Student: The target is a bacterial nicotinamide mononucleotide transporter, or possibly one domain of it: MSPLRRLNALVERNIRAVEMTGVLMRIFSFSLVSWLGPESPFLFVWAFNTVDAVLLSWCAILKKDWAYTLLNVFWIGVGVVGVLRAAEVGSH

The starting design is a 65-residue minibinder: PSKYEIIYELKSLQIEVAFLKAEIEFLEEKKDDDDEDEEEIEKLKKKLAENMIIQIILYFILLAQ

How does it sit?

Tutor: Every structure and binding outcome here comes from prediction, with nothing measured. The binder lays two helices against a mostly helical surface. On its first helix, Tyr4, Ile7, Tyr8 and Ile15 cover a largely nonpolar patch that includes the target's Phe30, Val33 and Phe42. Farther along, Lys21 and Glu25 form salt bridges with target Asp65 and Lys63. On the second helix, Met52, Gln55 and Tyr59 lie along the target from Ala67 to Val78.

Student: What does K11L do in the first helix?

Tutor: It is predicted to be harmless, with no gain. Leucine gives up the lysine's hydrogen bond to target Ser29, stays against Ser29 and Phe30, and adds Val33. Meanwhile, binder Tyr4 loses its hydrogen bond to Val33 and Tyr8 its contact there, so gains and losses may cancel. The starting design stays.

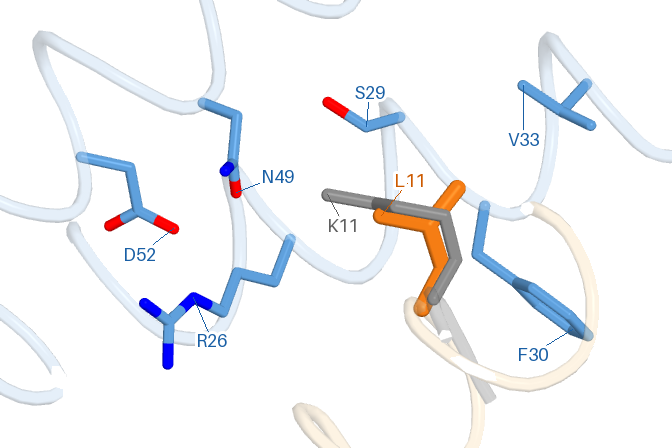
K11L, with the old side chain gray, the new one orange, and target residues including Ser29, Phe30 and Val33 blue. Here and below, any dashes link polar atoms that lie close in one sampled model; some don't hold up in repeat predictions, and the text doesn't count them.

Student: And V17A, farther along that helix?

Tutor: The score is about level, so Val17 remains. Valine rests against target Tyr68, which alanine hardly reaches, suggesting that this contact contributes little.

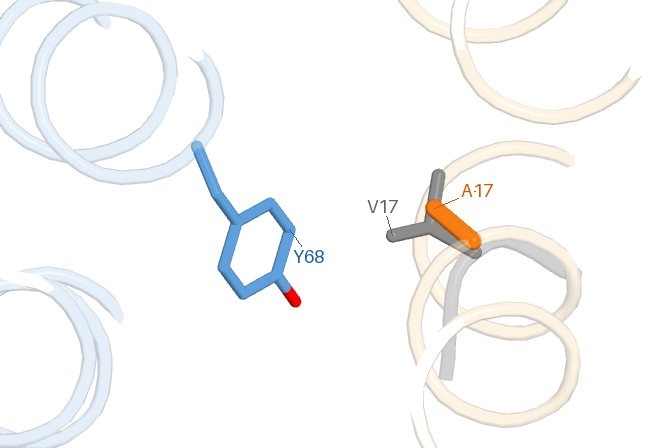
V17A beside target Tyr68.

Student: What about I56V in the second helix?

Tutor: Affinity is expected to stay much the same. Isoleucine only grazes target Leu71, while the shorter valine settles against Phe74. Either nonpolar side chain seems acceptable, and Ile56 is kept.

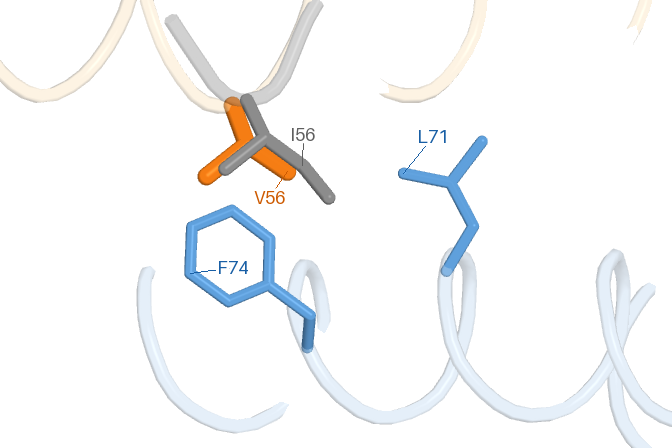
I56V with target Leu71 and Phe74.

Student: How does L10K/Y59F fare, with a mutation in each helix?

Tutor: This candidate is inferior by the score and is dropped. Phe59 keeps the tyrosine's contacts with target Phe74, Trp75 and Val78. Lys10 still touches Trp75 and forms a hydrogen bond to target Asn49, while binder Gln14 loses its own. A charge in place of leucine may be costly here, but neither mutation is tested alone.

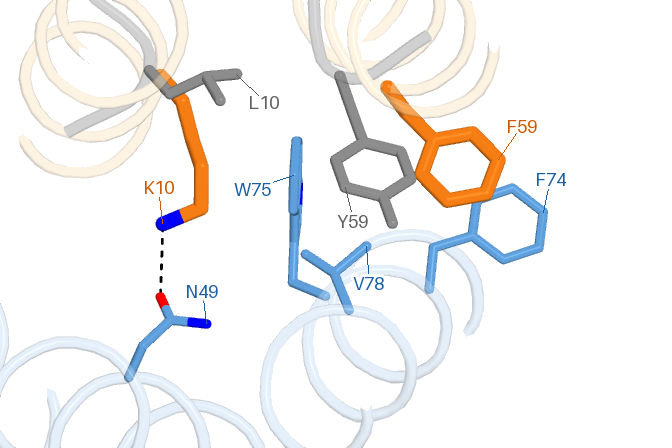
L10K/Y59F with target Asn49, Phe74, Trp75 and Val78.

Student: What happens with A18D in the first helix?

Tutor: It is expected to enhance affinity and becomes the best design so far. Alanine touches only target Val23. Aspartate keeps that contact, forms a salt bridge with Arg26 and accepts a hydrogen bond from Tyr68. Its short, negative side chain probably suits this spot because it satisfies both polar neighbors at once. Elsewhere, binder Ile7 gains contact with target Trp46, and Gln14 with Trp75.

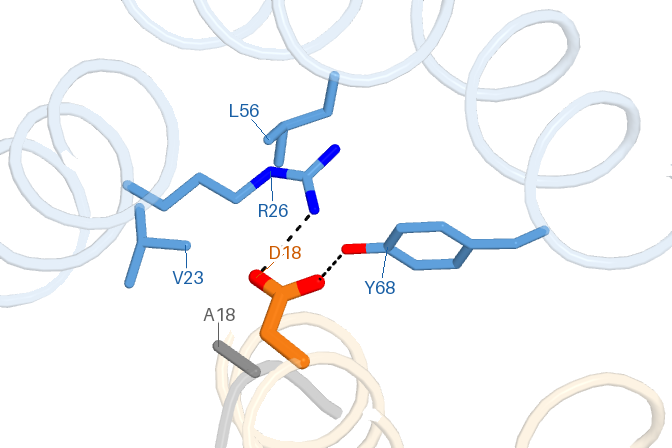
A18D with target Val23, Arg26 and Tyr68.

Student: What if that position then changes by D18P?

Tutor: That is predicted to be harmful, so Asp18 stays. Proline retains only the contact with target Val23, losing the bonds to Arg26 and Tyr68. It may also strain the helix, since it has no backbone amide hydrogen to donate.

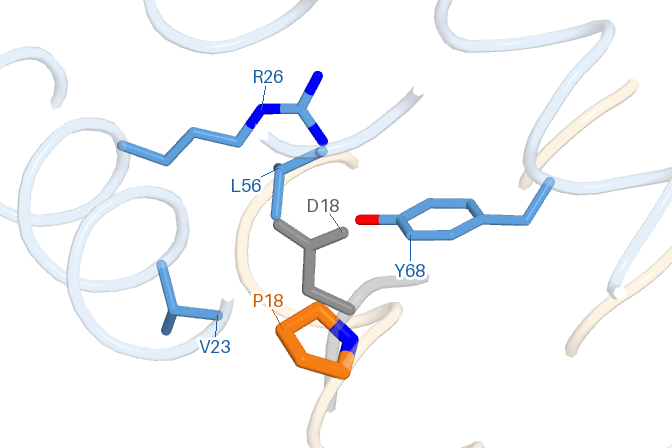
D18P with target Val23, Arg26 and Tyr68.

Student: And I7R, near the start of the first helix?

Tutor: By the score it is far inferior, and it is discarded. Isoleucine lies against target Phe42 and Trp46, whereas arginine keeps only Phe42. This aromatic patch probably prefers a compact hydrocarbon to a long, charged side chain.

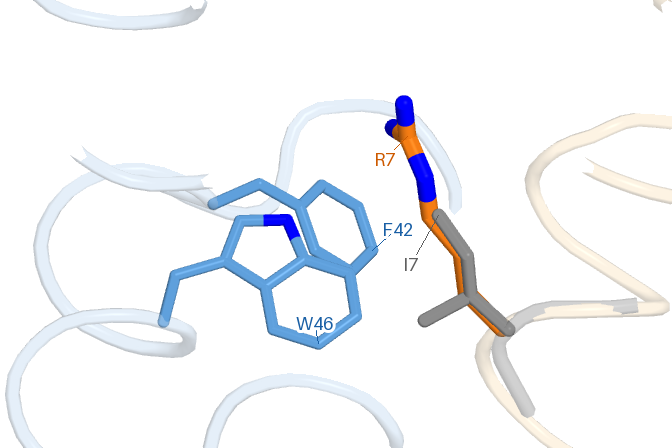
I7R with target Phe42 and Trp46.

Student: What comes of K11L/E25D, both in the first helix?

Tutor: The pair is predicted to be helpful and joins Asp18 in the best design so far. By this stage Lys11 has hydrogen bonds to target Ser29 and Asn49. Leucine gives them up and sits among the nonpolar Phe30, Val33 and Trp75. Asp25 keeps the salt bridge to target Lys63 without the glutamate's close approach to the negative Glu19. K11L made little difference earlier, which hints that reduced repulsion matters, but that was before Asp18, so neither mutation can take sole credit.

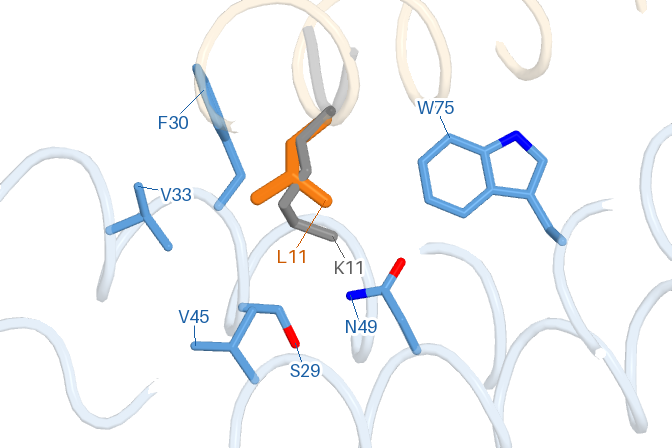
K11L with target Ser29, Phe30, Val33, Asn49 and Trp75.

Student: How about Y4F/S12P in the same helix?

Tutor: It is neither superior nor inferior by the score, and is not adopted. Lacking the hydroxyl, Phe4 loses the hydrogen bond to the backbone of target Val33, but it still covers Val33, Gly37 and Pro38 and adds Phe42. Pro12 touches target Phe30 as serine does. The contacts don't explain why proline is tolerated within this helix.

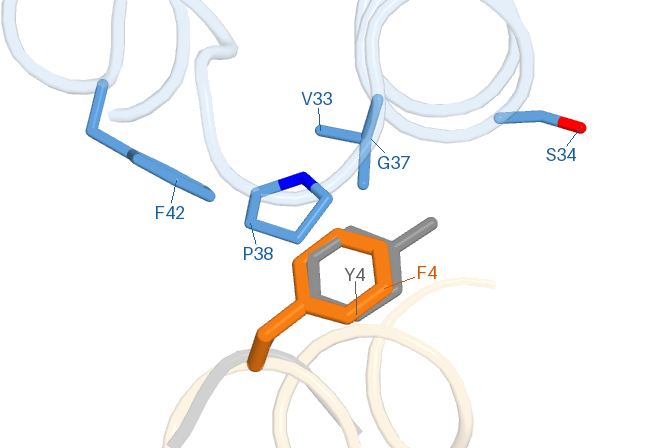
Y4F with target Val33, Gly37, Pro38 and Phe42.

Student: And K3E/Y4F?

Tutor: No real change in affinity is expected, and the best design so far stands. Phe4 again trades a hydrogen bond for contact with target Phe42. Binder position 3 has no lasting contact with the target as lysine or glutamate, which may be why the charge reversal is tolerated.

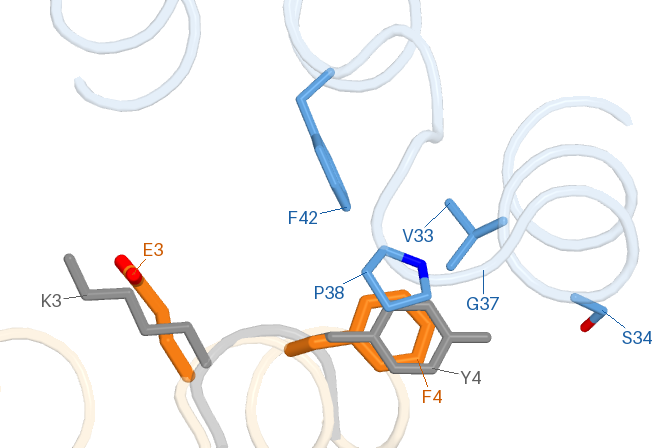
K3E/Y4F with target Val33, Gly37, Pro38 and Phe42.

Student: What does D18A do at this stage?

Tutor: It is expected to reduce affinity sharply, so Asp18 is retained. Alanine keeps target Val23 but loses Arg26 and Tyr68. Binder Leu11 and Gln14 also part from target Trp75, and Gln14 loses its hydrogen bond to Asn49. Aspartate may therefore help position the neighboring stretch of helix.

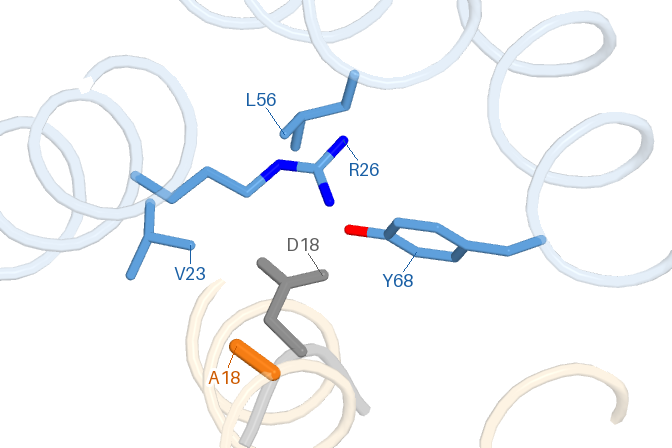
D18A with target Val23, Arg26 and Tyr68.

Student: What about Y4F alone?

Tutor: It is predicted to be harmless but no improvement, so Tyr4 stays. The same exchange appears, with the hydrogen bond to target Val33 lost and contact with Phe42 gained. The hydroxyl seems dispensable when the ring remains.

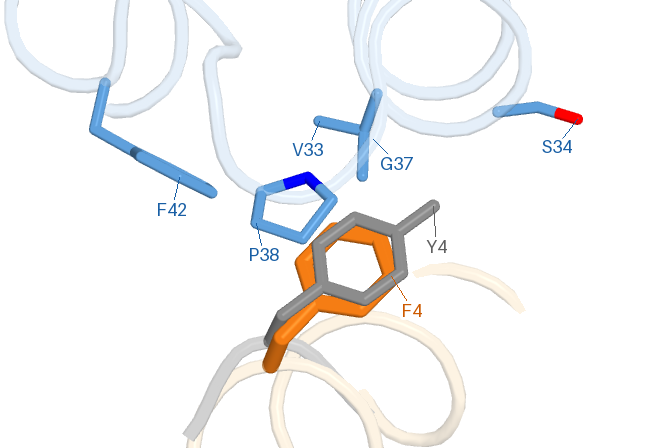
Y4F with target Val33, Gly37, Pro38 and Phe42.

Student: How does K21Q/Y59G compare, changing both helices?

Tutor: It is inferior by the score and is set aside. Gln21 stays against target Tyr68 but replaces the salt bridge to Asp65 with a hydrogen bond. Gly59 loses the ring that covers target Phe74 and Val78, and only brushes Phe74. Glycine also tends to loosen helices, so either mutation could be responsible.

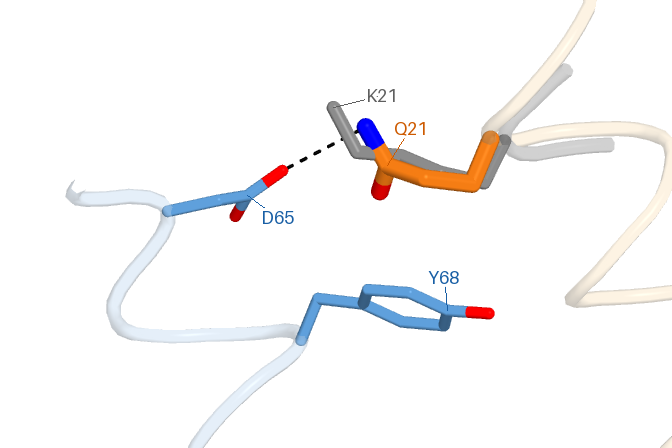
K21Q with target Asp65 and Tyr68.

Student: And I56L/L62K in the second helix?

Tutor: This pair is predicted to be very harmful and is not kept. Leu56 touches target Phe74 as isoleucine now does, and binder position 62 has no consistent target contact either way. Binder Leu11 loses target Trp75 while Tyr8 gains Val33, but these shifts don't explain so large a drop.

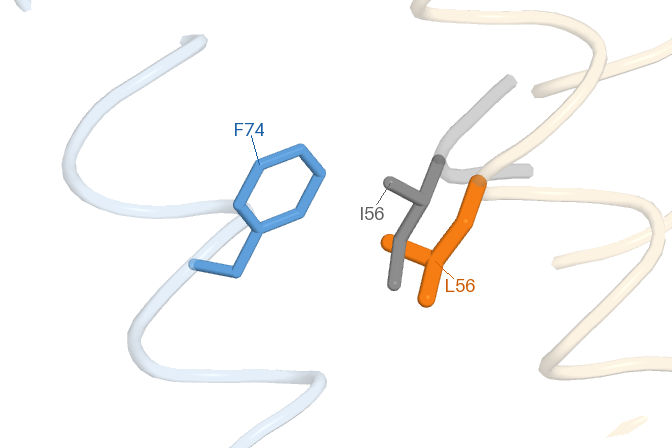
I56L beside target Phe74.

Student: What does I7V/D18L do in the first helix?

Tutor: A large reduction in affinity is expected, so neither is carried forward. Val7 keeps target Phe42 but no longer reaches Trp46. Leu18 lies against target Val23 and Arg26, yet cannot make the aspartate's salt bridge or hydrogen bond. That fits the other replacements of Asp18, though the smaller Val7 may contribute.

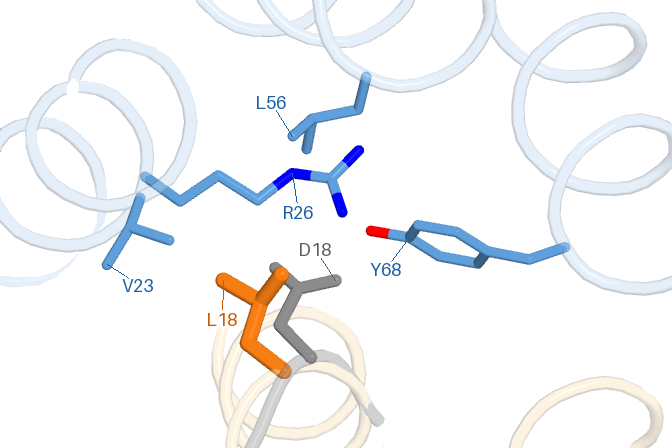
D18L with target Val23, Arg26 and Tyr68.

Student: And D18I/K21M?

Tutor: It is far inferior by the score and is rejected. Nonpolar side chains replace the charges that pair with target Arg26 and Asp65. Losing both salt bridges is a plausible cause, but the candidate cannot be placed reliably on the target, so its contacts are unknown.

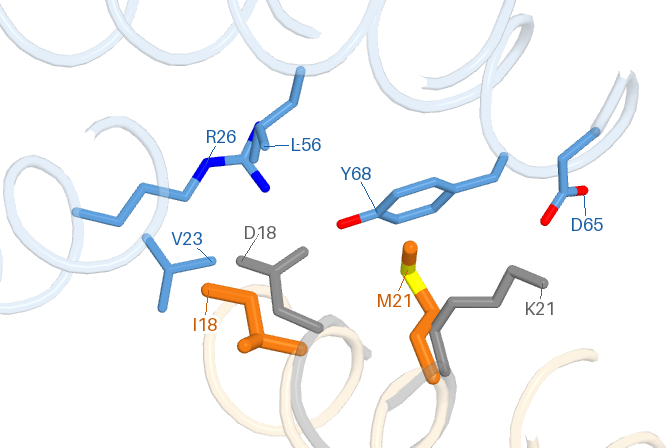
D18I/K21M laid onto the earlier design's pose, with target Arg26, Asp65 and Tyr68.

Student: What about the neighboring mutations I7T/Y8H?

Tutor: Together they are predicted to be harmful, and the best design so far is unchanged. Thr7 still touches target Phe42 and Trp46, but brings a polar hydroxyl to those rings. His8 keeps the tyrosine's contacts with target Phe30 and Ser34, adding Val33 and a hydrogen bond to Ser34. Binder Leu11 loses contact with target Trp75.

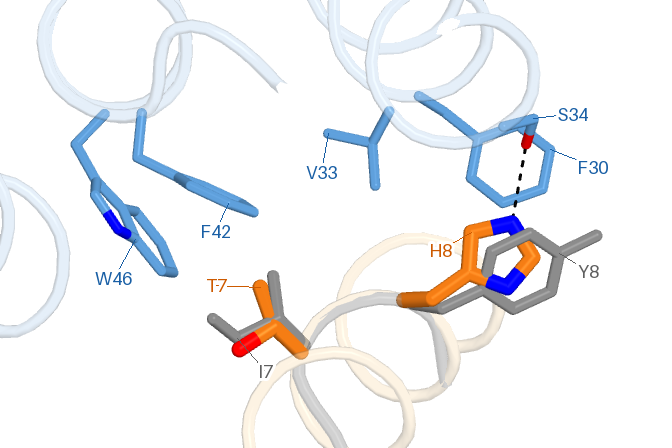
I7T/Y8H with target Phe30, Ser34, Phe42 and Trp46.

Student: How does Y8H do by itself?

Tutor: It comes out about even by the score, so Tyr8 stays. Histidine makes the same added contacts with target Val33 and Ser34 without a clear benefit. This points to Thr7 as the likely liability in the pair, perhaps because of its polarity.

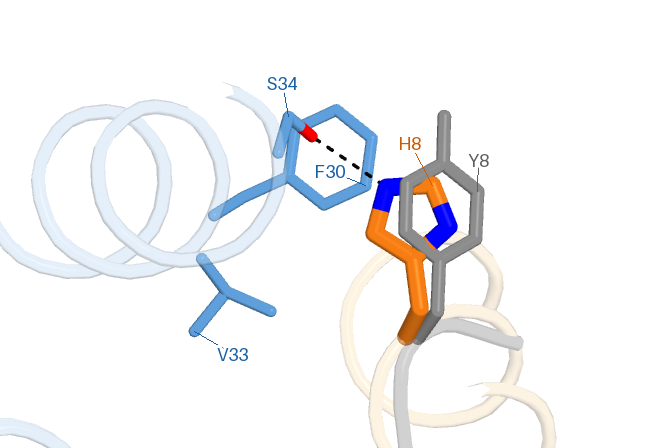
Y8H with target Phe30, Val33 and Ser34.

Student: Which design is best overall?

Tutor: The one carrying K11L/A18D/E25D, which has a confidently predicted interface and is far superior to the start by the score: PSKYEIIYELLSLQIEVDFLKAEIDFLEEKKDDDDEDEEEIEKLKKKLAENMIIQIILYFILLAQ

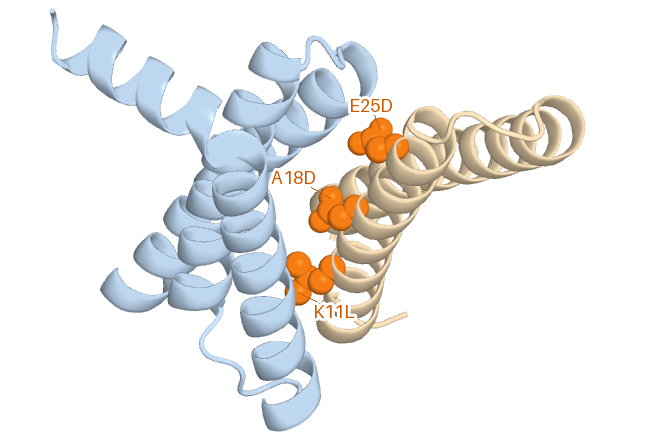
The whole final complex, with the target pale blue, the binder pale orange, and the side chains changed by K11L/A18D/E25D as orange spheres.

Student: What does this target want from a binder?

Tutor: The predictions most clearly favor aspartate at binder position 18, facing target Arg26 and Tyr68. They also favor a nonpolar side chain such as isoleucine at 7, large enough to reach target Phe42 and Trp46. Leu11 and Asp25 are favored as a pair, with one among nonpolar residues and the other meeting target Lys63 while avoiding Glu19. A positive Lys21 opposite target Asp65 and an aromatic ring at 59 over Phe74 and Val78 look worth keeping, though that evidence comes only from paired mutations.

There is room for phenylalanine at binder position 4, histidine at 8, alanine at 17 and valine at 56. The predictions argue against nonpolar replacements for Asp18, against charged or polar residues at 7, and against the pairs L10K/Y59F and I56L/L62K.